Fitting a helical minibinder to the flagellar export chaperone FliS

The site on Clostridium FliS poses a mixed chemical problem. Its helices expose aromatic and aliphatic side chains among many carboxylates, so a binder has to cover greasy surface while giving the neighboring charges either a partner or access to water. The starting design, an 84-residue minibinder, lays two helices across this surface.

Target sequence: MYNANAHNIYKNNSINCASREQLLLMLVDGAVKFAKRGKLGIEENNIKMAHESLVRVQDIFSELMATLDRNAGEWTNDLFELYRFINETAAQANLKKDITKANELIDLVSGIRDMWYEAYAISKKQAL

Starting binder sequence: SVEEEIAYLRDLIRRLDRFFAHFFKQVLRIFNSEELVRSLMRSWKRIRRVLVRRLRRLEGDGDDDDDEDDEEEEEALEEEIEEE

A model of the two together, with the target as the first chain:
């Protein structure tokens, strides 16, 4: 049975072209995943899992802050400060293994993820 | 210090409220979609709630901020938004 078109479509569509917006969405999805995994690590007293997961959240928000600085304008300063607050919340959740900070972190990163998903949806409508 | 953290959070919340109010107005003007603005506001409110709860804990003895039933409040908040 002949499937040359399906193989070509997958090859052309998938391998080289994650858009910058899709990379951003993957980062914020990862932040939610690792924040939840970090909370689980705290709850189970699994210090290694908590640490590794919460460091991943910190790394993600450091990358977001670095990217935002390249596009600097007055409005980006406020978003930068929010990202810094989130990064510090992850660091404190990790340093103290603080379940309250971990719960706050999950809400913060989930809100950021949802905002970027909505912004992505907006940008697709604009490109019509 | 606690006083410095309180001042920091108050300033952050004020600045973000101003930023998002402006952003929502631009989105409404450009796309003329109250649904889109409402969805963005819901995401911002989730973030804002964390900031406000932490501020309240620092300003007073709000030790009851860690209610696990907040998921039920999120559903109620979403319905309140739809009622507008």
């Amino acid at each position: 049975m002949y499937n040359a078109n399906a193989h070509n479509i997958y090859k052309n569509n998938s391998i080289n072209c994650a858009s910058r917006e899709q990379l951003l969405l993957m980062l914020v999805d990862g932040a939610v995943k690792f924040a939840k995994r970090g909370k689980l690590g705290i709850e189970e007293n699994n210090i290694k899992m908590a640490h590794e997961s919460l460091v991943r959240v910190q790394d993600i928000f450091s990358e977001l802050m670095a990217t935002l600085d390249r596009n600097a304008g007055e409005w980006t300063n406020d978003l930068f400060e929010l990202y810094r607050f989130i990064n510090e919340t992850a660091a404190q959740a990790n340093l103290k293994k603080d379940i309250t900070k971990a719960n706050e972190l999950i809400d913060l990163v989930s809100g950021i993820r949802d905002m970027w998903y909505e912004a992505y949806a907006i940008s697709k409508k604009q490109a019509l | 210090s606690v006083e410095e953290e309180i001042a920091y959070l108050r300033d952050l919340i004020r600045r973000l409220d101003r930023f998002f109010a402006h952003f929502f107005k631009q989105v409404l003007r450009i796309f003329n979609s109250e649904e889109l603005v409402r969805s963005l506001m819901r995401s911002w409110k989730r973030i804002r709630r964390v900031l406000v709860r932490r501020l309240r804990r620092l300003e007073g003895d709000g030790d009851d901020d860690d209610d696990e039933d907040d998921e039920e409040e999120e559903e109620a908040l979403e319905e309140e938004i739809e009622e507008e």

Every structure here is computed, and so is every judgment of whether a change helps, harms or preserves binding; nothing is measured. Each trial mutates the best binder so far, called the reference, and is compared with it. All mutations are in the binder.

Trial 1 is R15K, in the first helix, where Arg15 forms a salt bridge with the target's Asp78. Looking at R15K, the predicted binding verdict is favorable, and the variant becomes the reference. Lys15 lies against the target's Asp78 and Glu81, while the binder's Arg18 takes over the salt bridge. Binder Tyr8 and Phe19 also reach target Phe85 and Leu79, respectively, though Leu16 and Trp44 lose contacts. The slimmer lysine may let its neighbors settle more usefully.

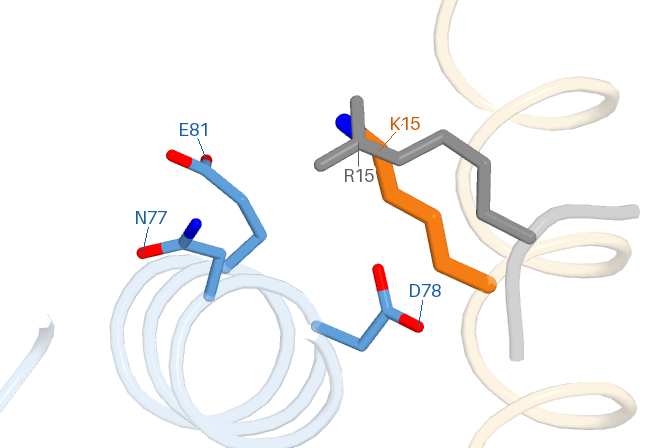
R15K beside target Asn77, Asp78 and Glu81, with the old side chain gray, the new one orange and target residues blue. Each close-up shows one of several predicted models, with close polar atoms joined by dashes; the discussion ignores those that don't recur across predictions.

Trial 2 is Q26E, at a first-helix glutamine with no lasting hold on the target. For Q26E, modelled binding is about steady, and the reference stays. Glu26 makes no persistent contact either, which probably explains why the added charge matters so little.

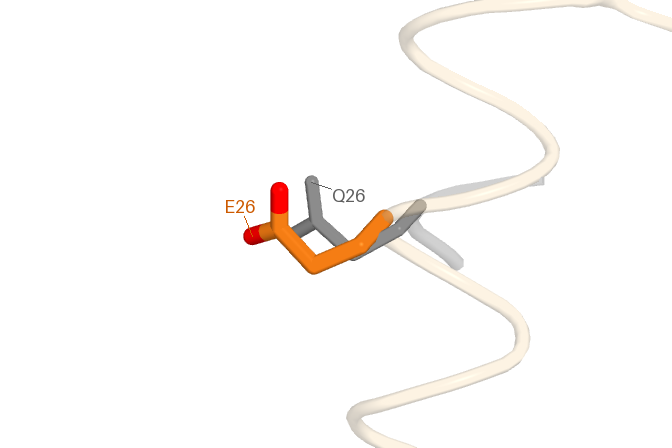
Q26E, with no target residue near enough to draw.

Trial 3 combines F23S, F31V and R57Q. In the first helix, Phe23 rests on the target's Met115, and Phe31 on its Ile122, Lys125 and Gln126; in the second, Arg57 pairs with target Glu104. Note: this set is expected to weaken the complex greatly. No reliable binding arrangement emerges. Losing aromatic surface and a charge pair together is a plausible cause, but the shares cannot be separated.

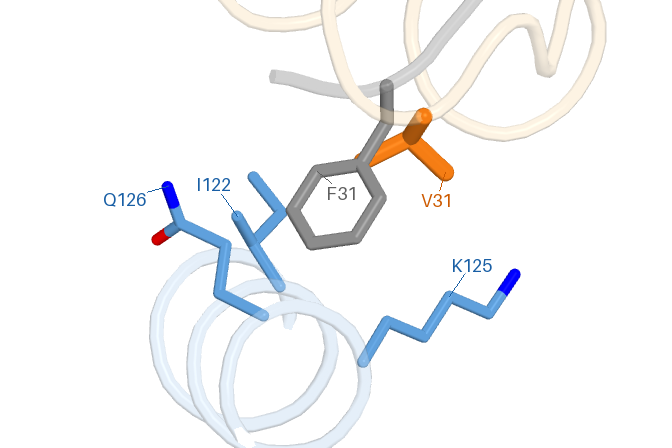
F31V with target Ile122, Lys125 and Gln126.

Trial 4 pairs S43V with R46Y in the second helix. Ser43 sits against the target's Gly111 and Met115, while Arg46 touches its Ser110 and forms a salt bridge with its Asp107. Predicted consequence of the pair: severely weakened binding. The binder cannot be placed with confidence. Valine may crowd the close approach to Gly111, and tyrosine cannot replace the positive charge; either could be responsible.

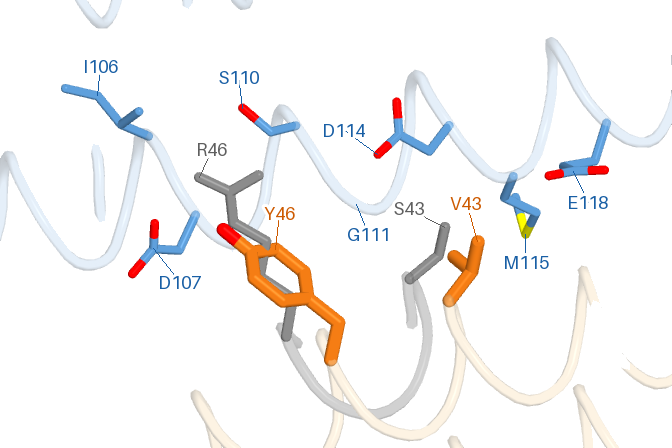
S43V and R46Y near target Asp107, Ser110, Gly111 and Met115.

Trial 5 makes K15R and H22Y. Lys15 contacts the target's Asp78 and Glu81, and His22, further along the first helix, leans on its Trp75. The computed verdict on this variant is an impaired binder. Arg15 reclaims Asp78 as the binder's Arg18 loses it, Tyr22 has no lasting contact, and binder Tyr8 and Leu12 leave target Phe85. Undoing the first trial's gain probably contributes, and the cost of H22Y alone is unknown.

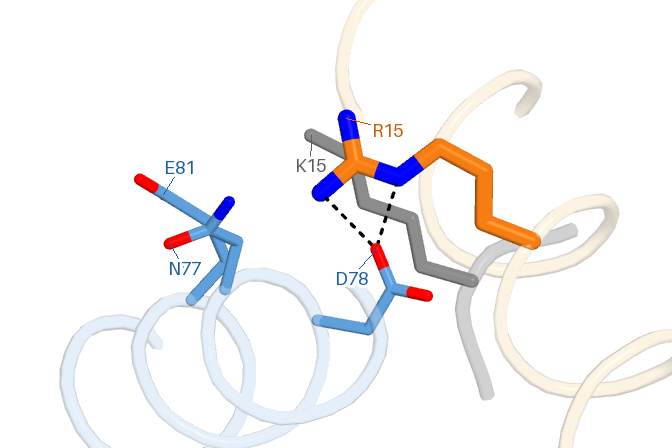
K15R with target Asn77, Asp78 and Glu81.

Trial 6 is V27L, at a first-helix valine that meets the target's Ile122. Looking at V27L, the predicted verdict is strongly unfavorable. Leu27 still meets Ile122, but the binder's Lys15 and Arg18 lose their hold on the target's acidic residues. The longer side chain may nudge the whole helix, although the local contact does not explain so large a loss.

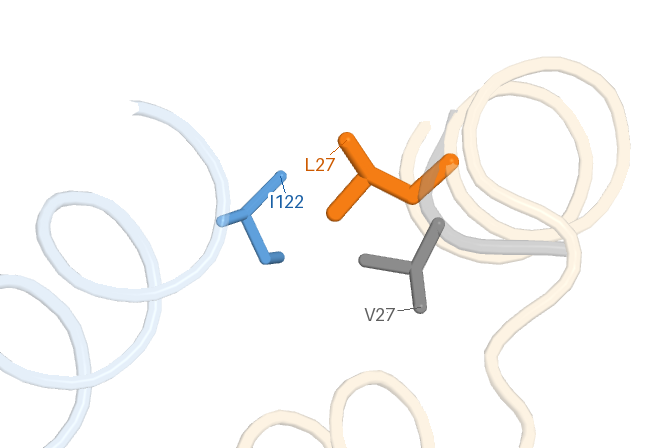
V27L beside target Ile122.

Trial 7 is R46F, replacing the arginine that touches target Ser110 and pairs with Asp107. For R46F, computed binding is much lower. Phe46 lies against the target's Asp107 and Gly111, and the binder's Ser43 loses contact with Gly111. A nonpolar ring beside a carboxylate supplies neither charge nor a hydrogen bond, which is the likely cost.

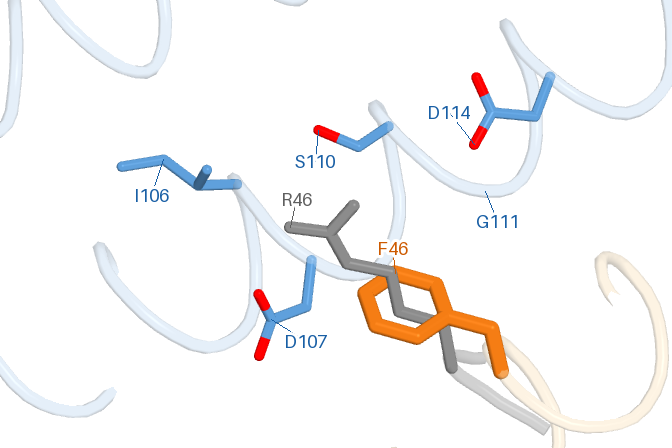
R46F near target Asp107, Ser110, Gly111 and Asp114.

Trial 8 is R18L, at the first-helix arginine now paired with the target's Asp78. Note: R18L is expected to weaken the complex. Leu18 finds no regular partner, and the contacts that binder Tyr8 and Phe19 gained in the first trial disappear. New contacts from binder Leu16, Trp44 and Ile47 apparently do not make up for these losses and the missing salt bridge.

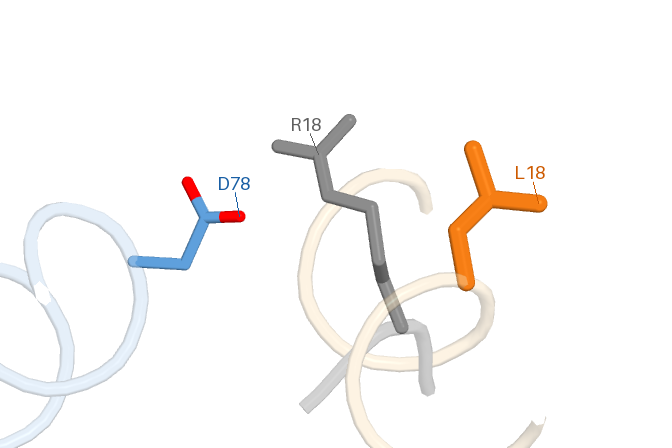
R18L beside target Asp78.

Trial 9 combines R18A, S43A and R46Q. The arginines pair with the target's Asp78 and Asp107, respectively, and Ser43 adjoins its Gly111 and Met115. Modelled consequence of the three: greatly weakened binding. The binder shifts on the target. Ala18 loses contact, Ala43 keeps only Met115, and Gln46 hydrogen-bonds to the backbone of Asp107. Removing positive charge from both helices probably hurts, though no single mutation can be assigned the loss.

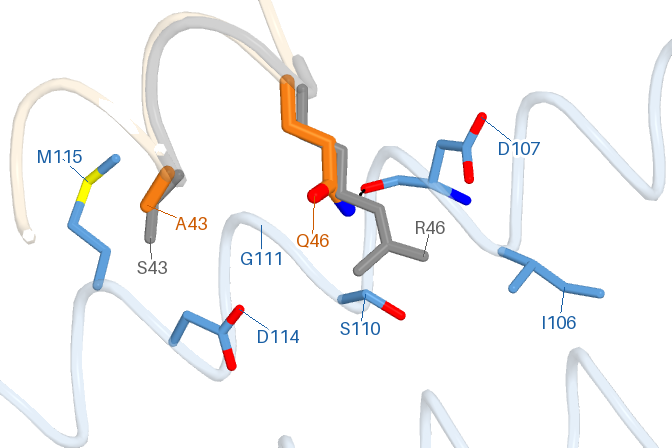
S43A and R46Q near target Asp107, Ser110, Gly111 and Met115.

Trial 10 makes F19L, L36N and V50H. Phe19, in the first helix, covers the target's Trp75, Leu79 and Met115. In the second, Leu36 only grazes the region around target Glu118 and Ile122, and Val50 contacts Glu104 and Leu108. The predicted verdict on this variant is a badly impaired binder. There is no dependable model of the complex. A smaller side chain at 19 and a polar ring at 50 could each disturb hydrophobic contact.

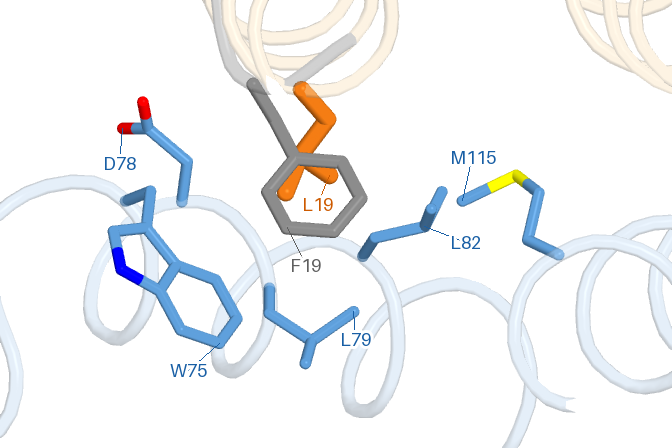
F19L among target Trp75, Asp78, Leu79, Leu82 and Met115.

Trial 11 is R46H, again at the salt-bridge partner of target Asp107. Looking at R46H, the computed verdict is unfavorable. His46 touches Asp107 and hydrogen-bonds to it, but the salt bridge and the contact with target Ser110 are gone. The penalty is milder than with phenylalanine, suggesting that a short, mostly neutral donor replaces arginine only in part.

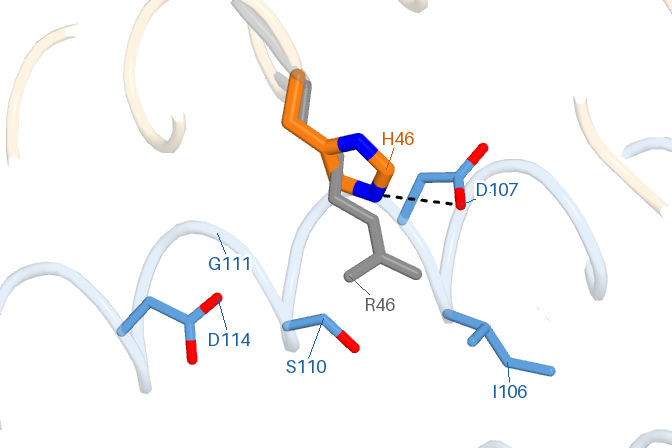
R46H near target Asp107, Ser110 and Asp114.

Trial 12 joins L16V with Q26E. Leu16, in the first helix, just brushes the target's Leu82, and Gln26 has no regular partner. For this pair, predicted binding is higher, and both mutations enter the reference. Val16 now sits firmly against Leu82, as does the binder's Ile47, while Glu26 remains unengaged. Since Q26E alone was neutral, L16V is the likely source; its compact shape may let both helices close around Leu82.

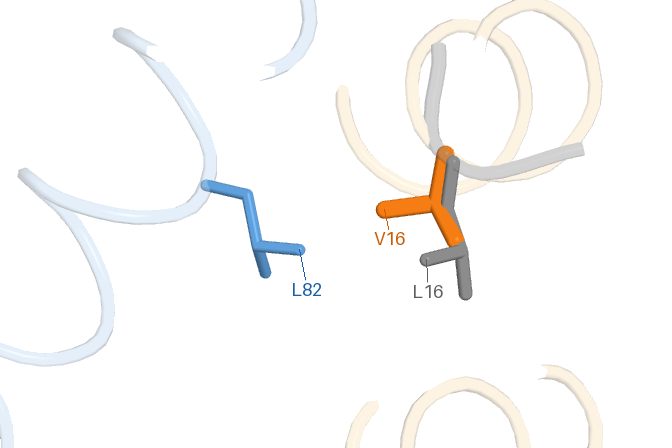
L16V beside target Leu82.

Trial 13 is I47A. From the second helix, Ile47 fills a patch made by the target's Leu82, Leu108, Gly111 and Ile112. Note: I47A is expected to weaken the complex greatly. Ala47 scarcely reaches Leu108, the binder's Arg46 trades target Asp107 for Asp114, and binder Leu9 leaves Phe85. A methyl group probably leaves this hydrophobic patch underfilled.

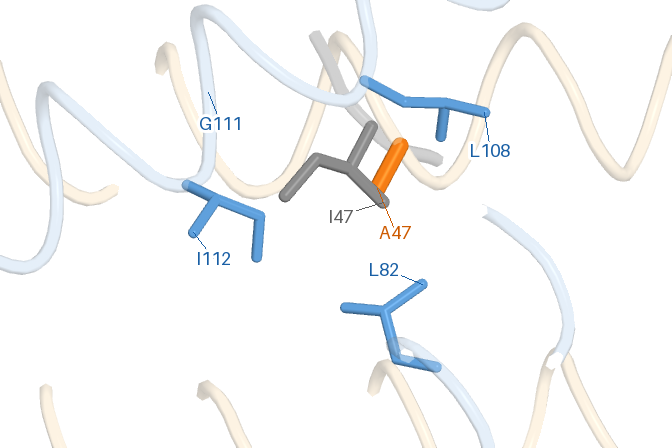
I47A among target Leu82, Leu108, Gly111 and Ile112.

Trial 14 combines L12M, R18N and I47T. Leu12, in the first helix, rests on the target's Glu81 and Phe85, Arg18 pairs with its Asp78, and Ile47 fills the patch just described. Computed consequence of the set: severely weakened binding. Met12 adds target Leu82 to its contacts, but Asn18 hardly reaches Asp78 and Thr47 keeps only Leu82. The losses at 18 and 47 echo the single mutations there, so methionine itself cannot be judged.

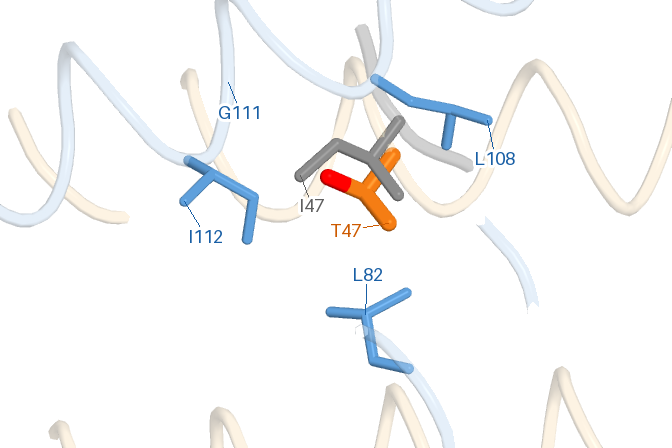
I47T among target Leu82, Leu108, Gly111 and Ile112.

Trial 15 pairs F19Y with V50Y. Phe19 lies on the target's Trp75, Leu79 and Met115, and Val50 on its Glu104 and Leu108. The modelled verdict on this variant is a badly impaired binder. No trustworthy placement results. A buried hydroxyl at 19, excess bulk at 50, or both could be the obstacle.

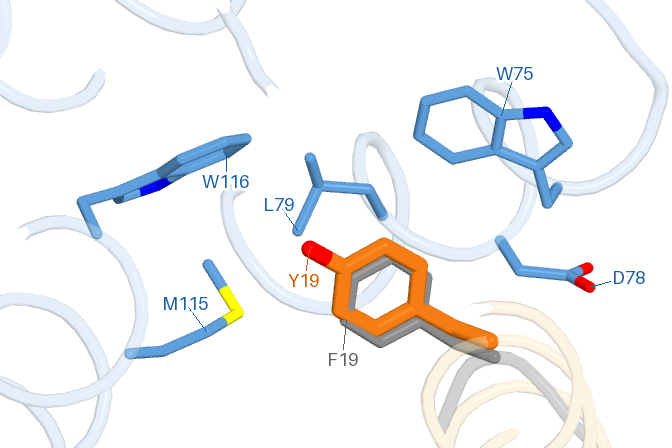
F19Y near target Trp75, Leu79, Met115 and Trp116.

Trial 16 makes L9S, F31L and V50I. Leu9, early in the first helix, touches the target's Phe85; Phe31 meets its Ile122, Lys125 and Gln126; and Val50 meets its Glu104 and Leu108. Looking at this set, the predicted verdict is strongly unfavorable. Ser9 lets go of Phe85, Leu31 loses Lys125, and Ile50 adds target Asp107. The binder's Arg54 also loses its hydrogen bond to target Thr89. Reduced hydrophobic cover at both ends of the first helix may be the cause, but these effects are entangled.

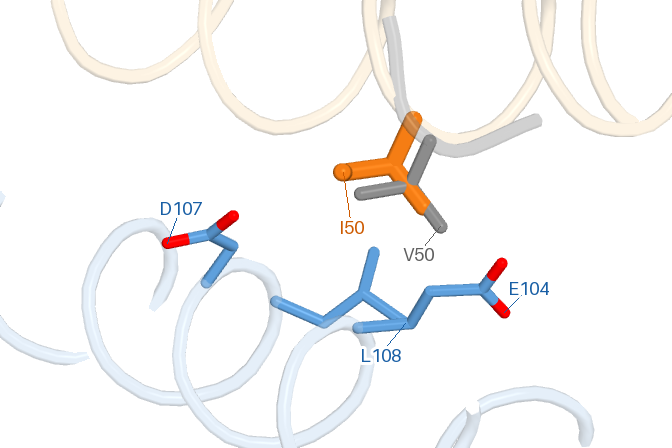
V50I with target Glu104, Asp107 and Leu108.

Trial 17 combines L36G, S39G and D65N. In the second helix, Leu36 skims the target's Glu118 and Ile122, and Ser39 hydrogen-bonds to Glu118; Asp65 sits in a loop with no persistent target contact. For this set, computed binding is higher, and all three mutations enter the reference. The glycines make only glancing contact and Asn65 stays unengaged, but the binder's Arg46 gains a salt bridge to target Asp114. Glycine usually destabilizes helices, yet removing side chains here may permit a closer approach. One less negative charge could also help, and no variant separates these explanations.

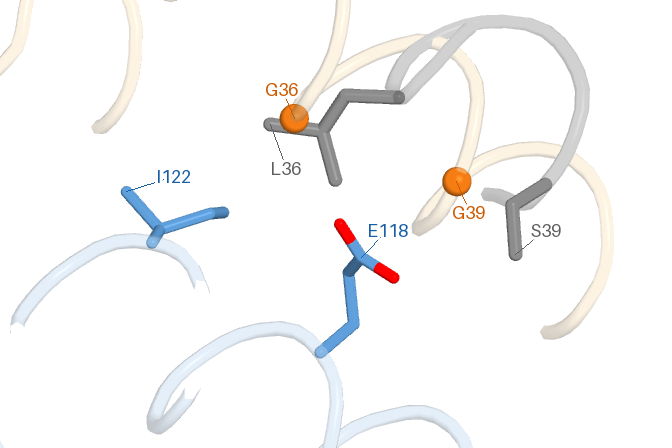
L36G and S39G beside target Glu118 and Ile122.

Trial 18 is F31L. Phe31 now contacts the target's Ile122, Ser123 and Gln126, with a backbone hydrogen bond to Gln126. Note: F31L is expected to weaken the complex greatly. Leu31 touches Ile122 and Lys125 but loses Ser123 and Gln126, hydrogen bond included. The broad ring seems to seat this end of the binder in a way leucine cannot.

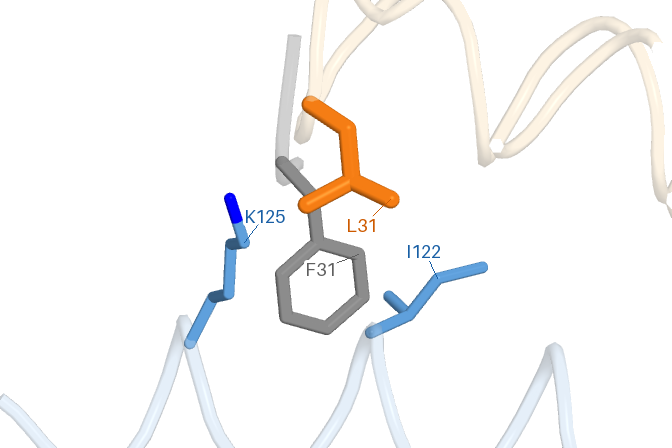
F31L with target Ile122 and Lys125, the old binder laid onto the new pose.

The best design overall is the reference from trial 17, carrying R15K, L16V, Q26E, L36G, S39G and D65N. It is predicted to bind far better than the start, with a confidently modelled interface.

Final binder sequence: SVEEEIAYLRDLIRKVDRFFAHFFKEVLRIFNSEEGVRGLMRSWKRIRRVLVRRLRRLEGDGDDNDDEDDEEEEEALEEEIEEE

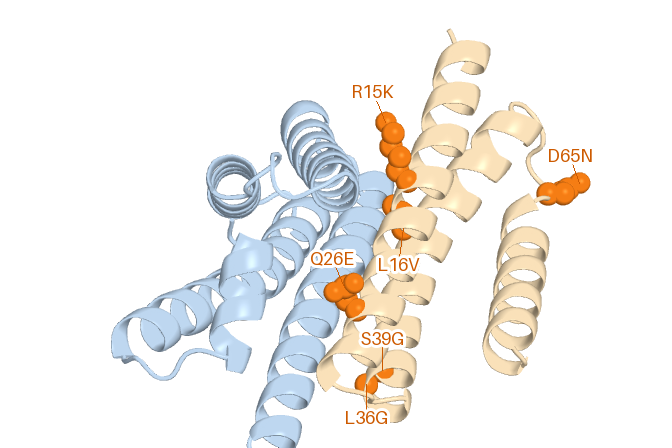
The whole final complex, target pale blue and binder pale orange, with side chains that differ from the start as orange spheres.

For this target, the predictions favor closely fitted hydrophobic side chains bordered by positive charges. Single mutations support a full-sized aliphatic residue at binder position 47, over target Leu82, Gly111 and Ile112, and phenylalanine at 31 and valine at 27, both against Ile122. Valine is also favored at 16, against Leu82. Binder Phe19 and Phe23 by target Met115, Leu9 and Leu12 by Phe85, Ser43 by Gly111 and Val50 by Leu108 look worth keeping, though they were changed only in combinations.

Around the edge, the predictions favor binder Lys15 and Arg18 at target Asp78, and Arg46 at Asp107 and Asp114. Binder Arg54 and Arg57 pair with target Glu104, but neither was tested alone. Position 26 accepts glutamine or glutamate, and the glycines at 36 and 39 are supported only together with Asn65. The changes the predictions argue against are neutralizing Arg18 or Arg46, shrinking Ile47 or Phe31, and enlarging Val27.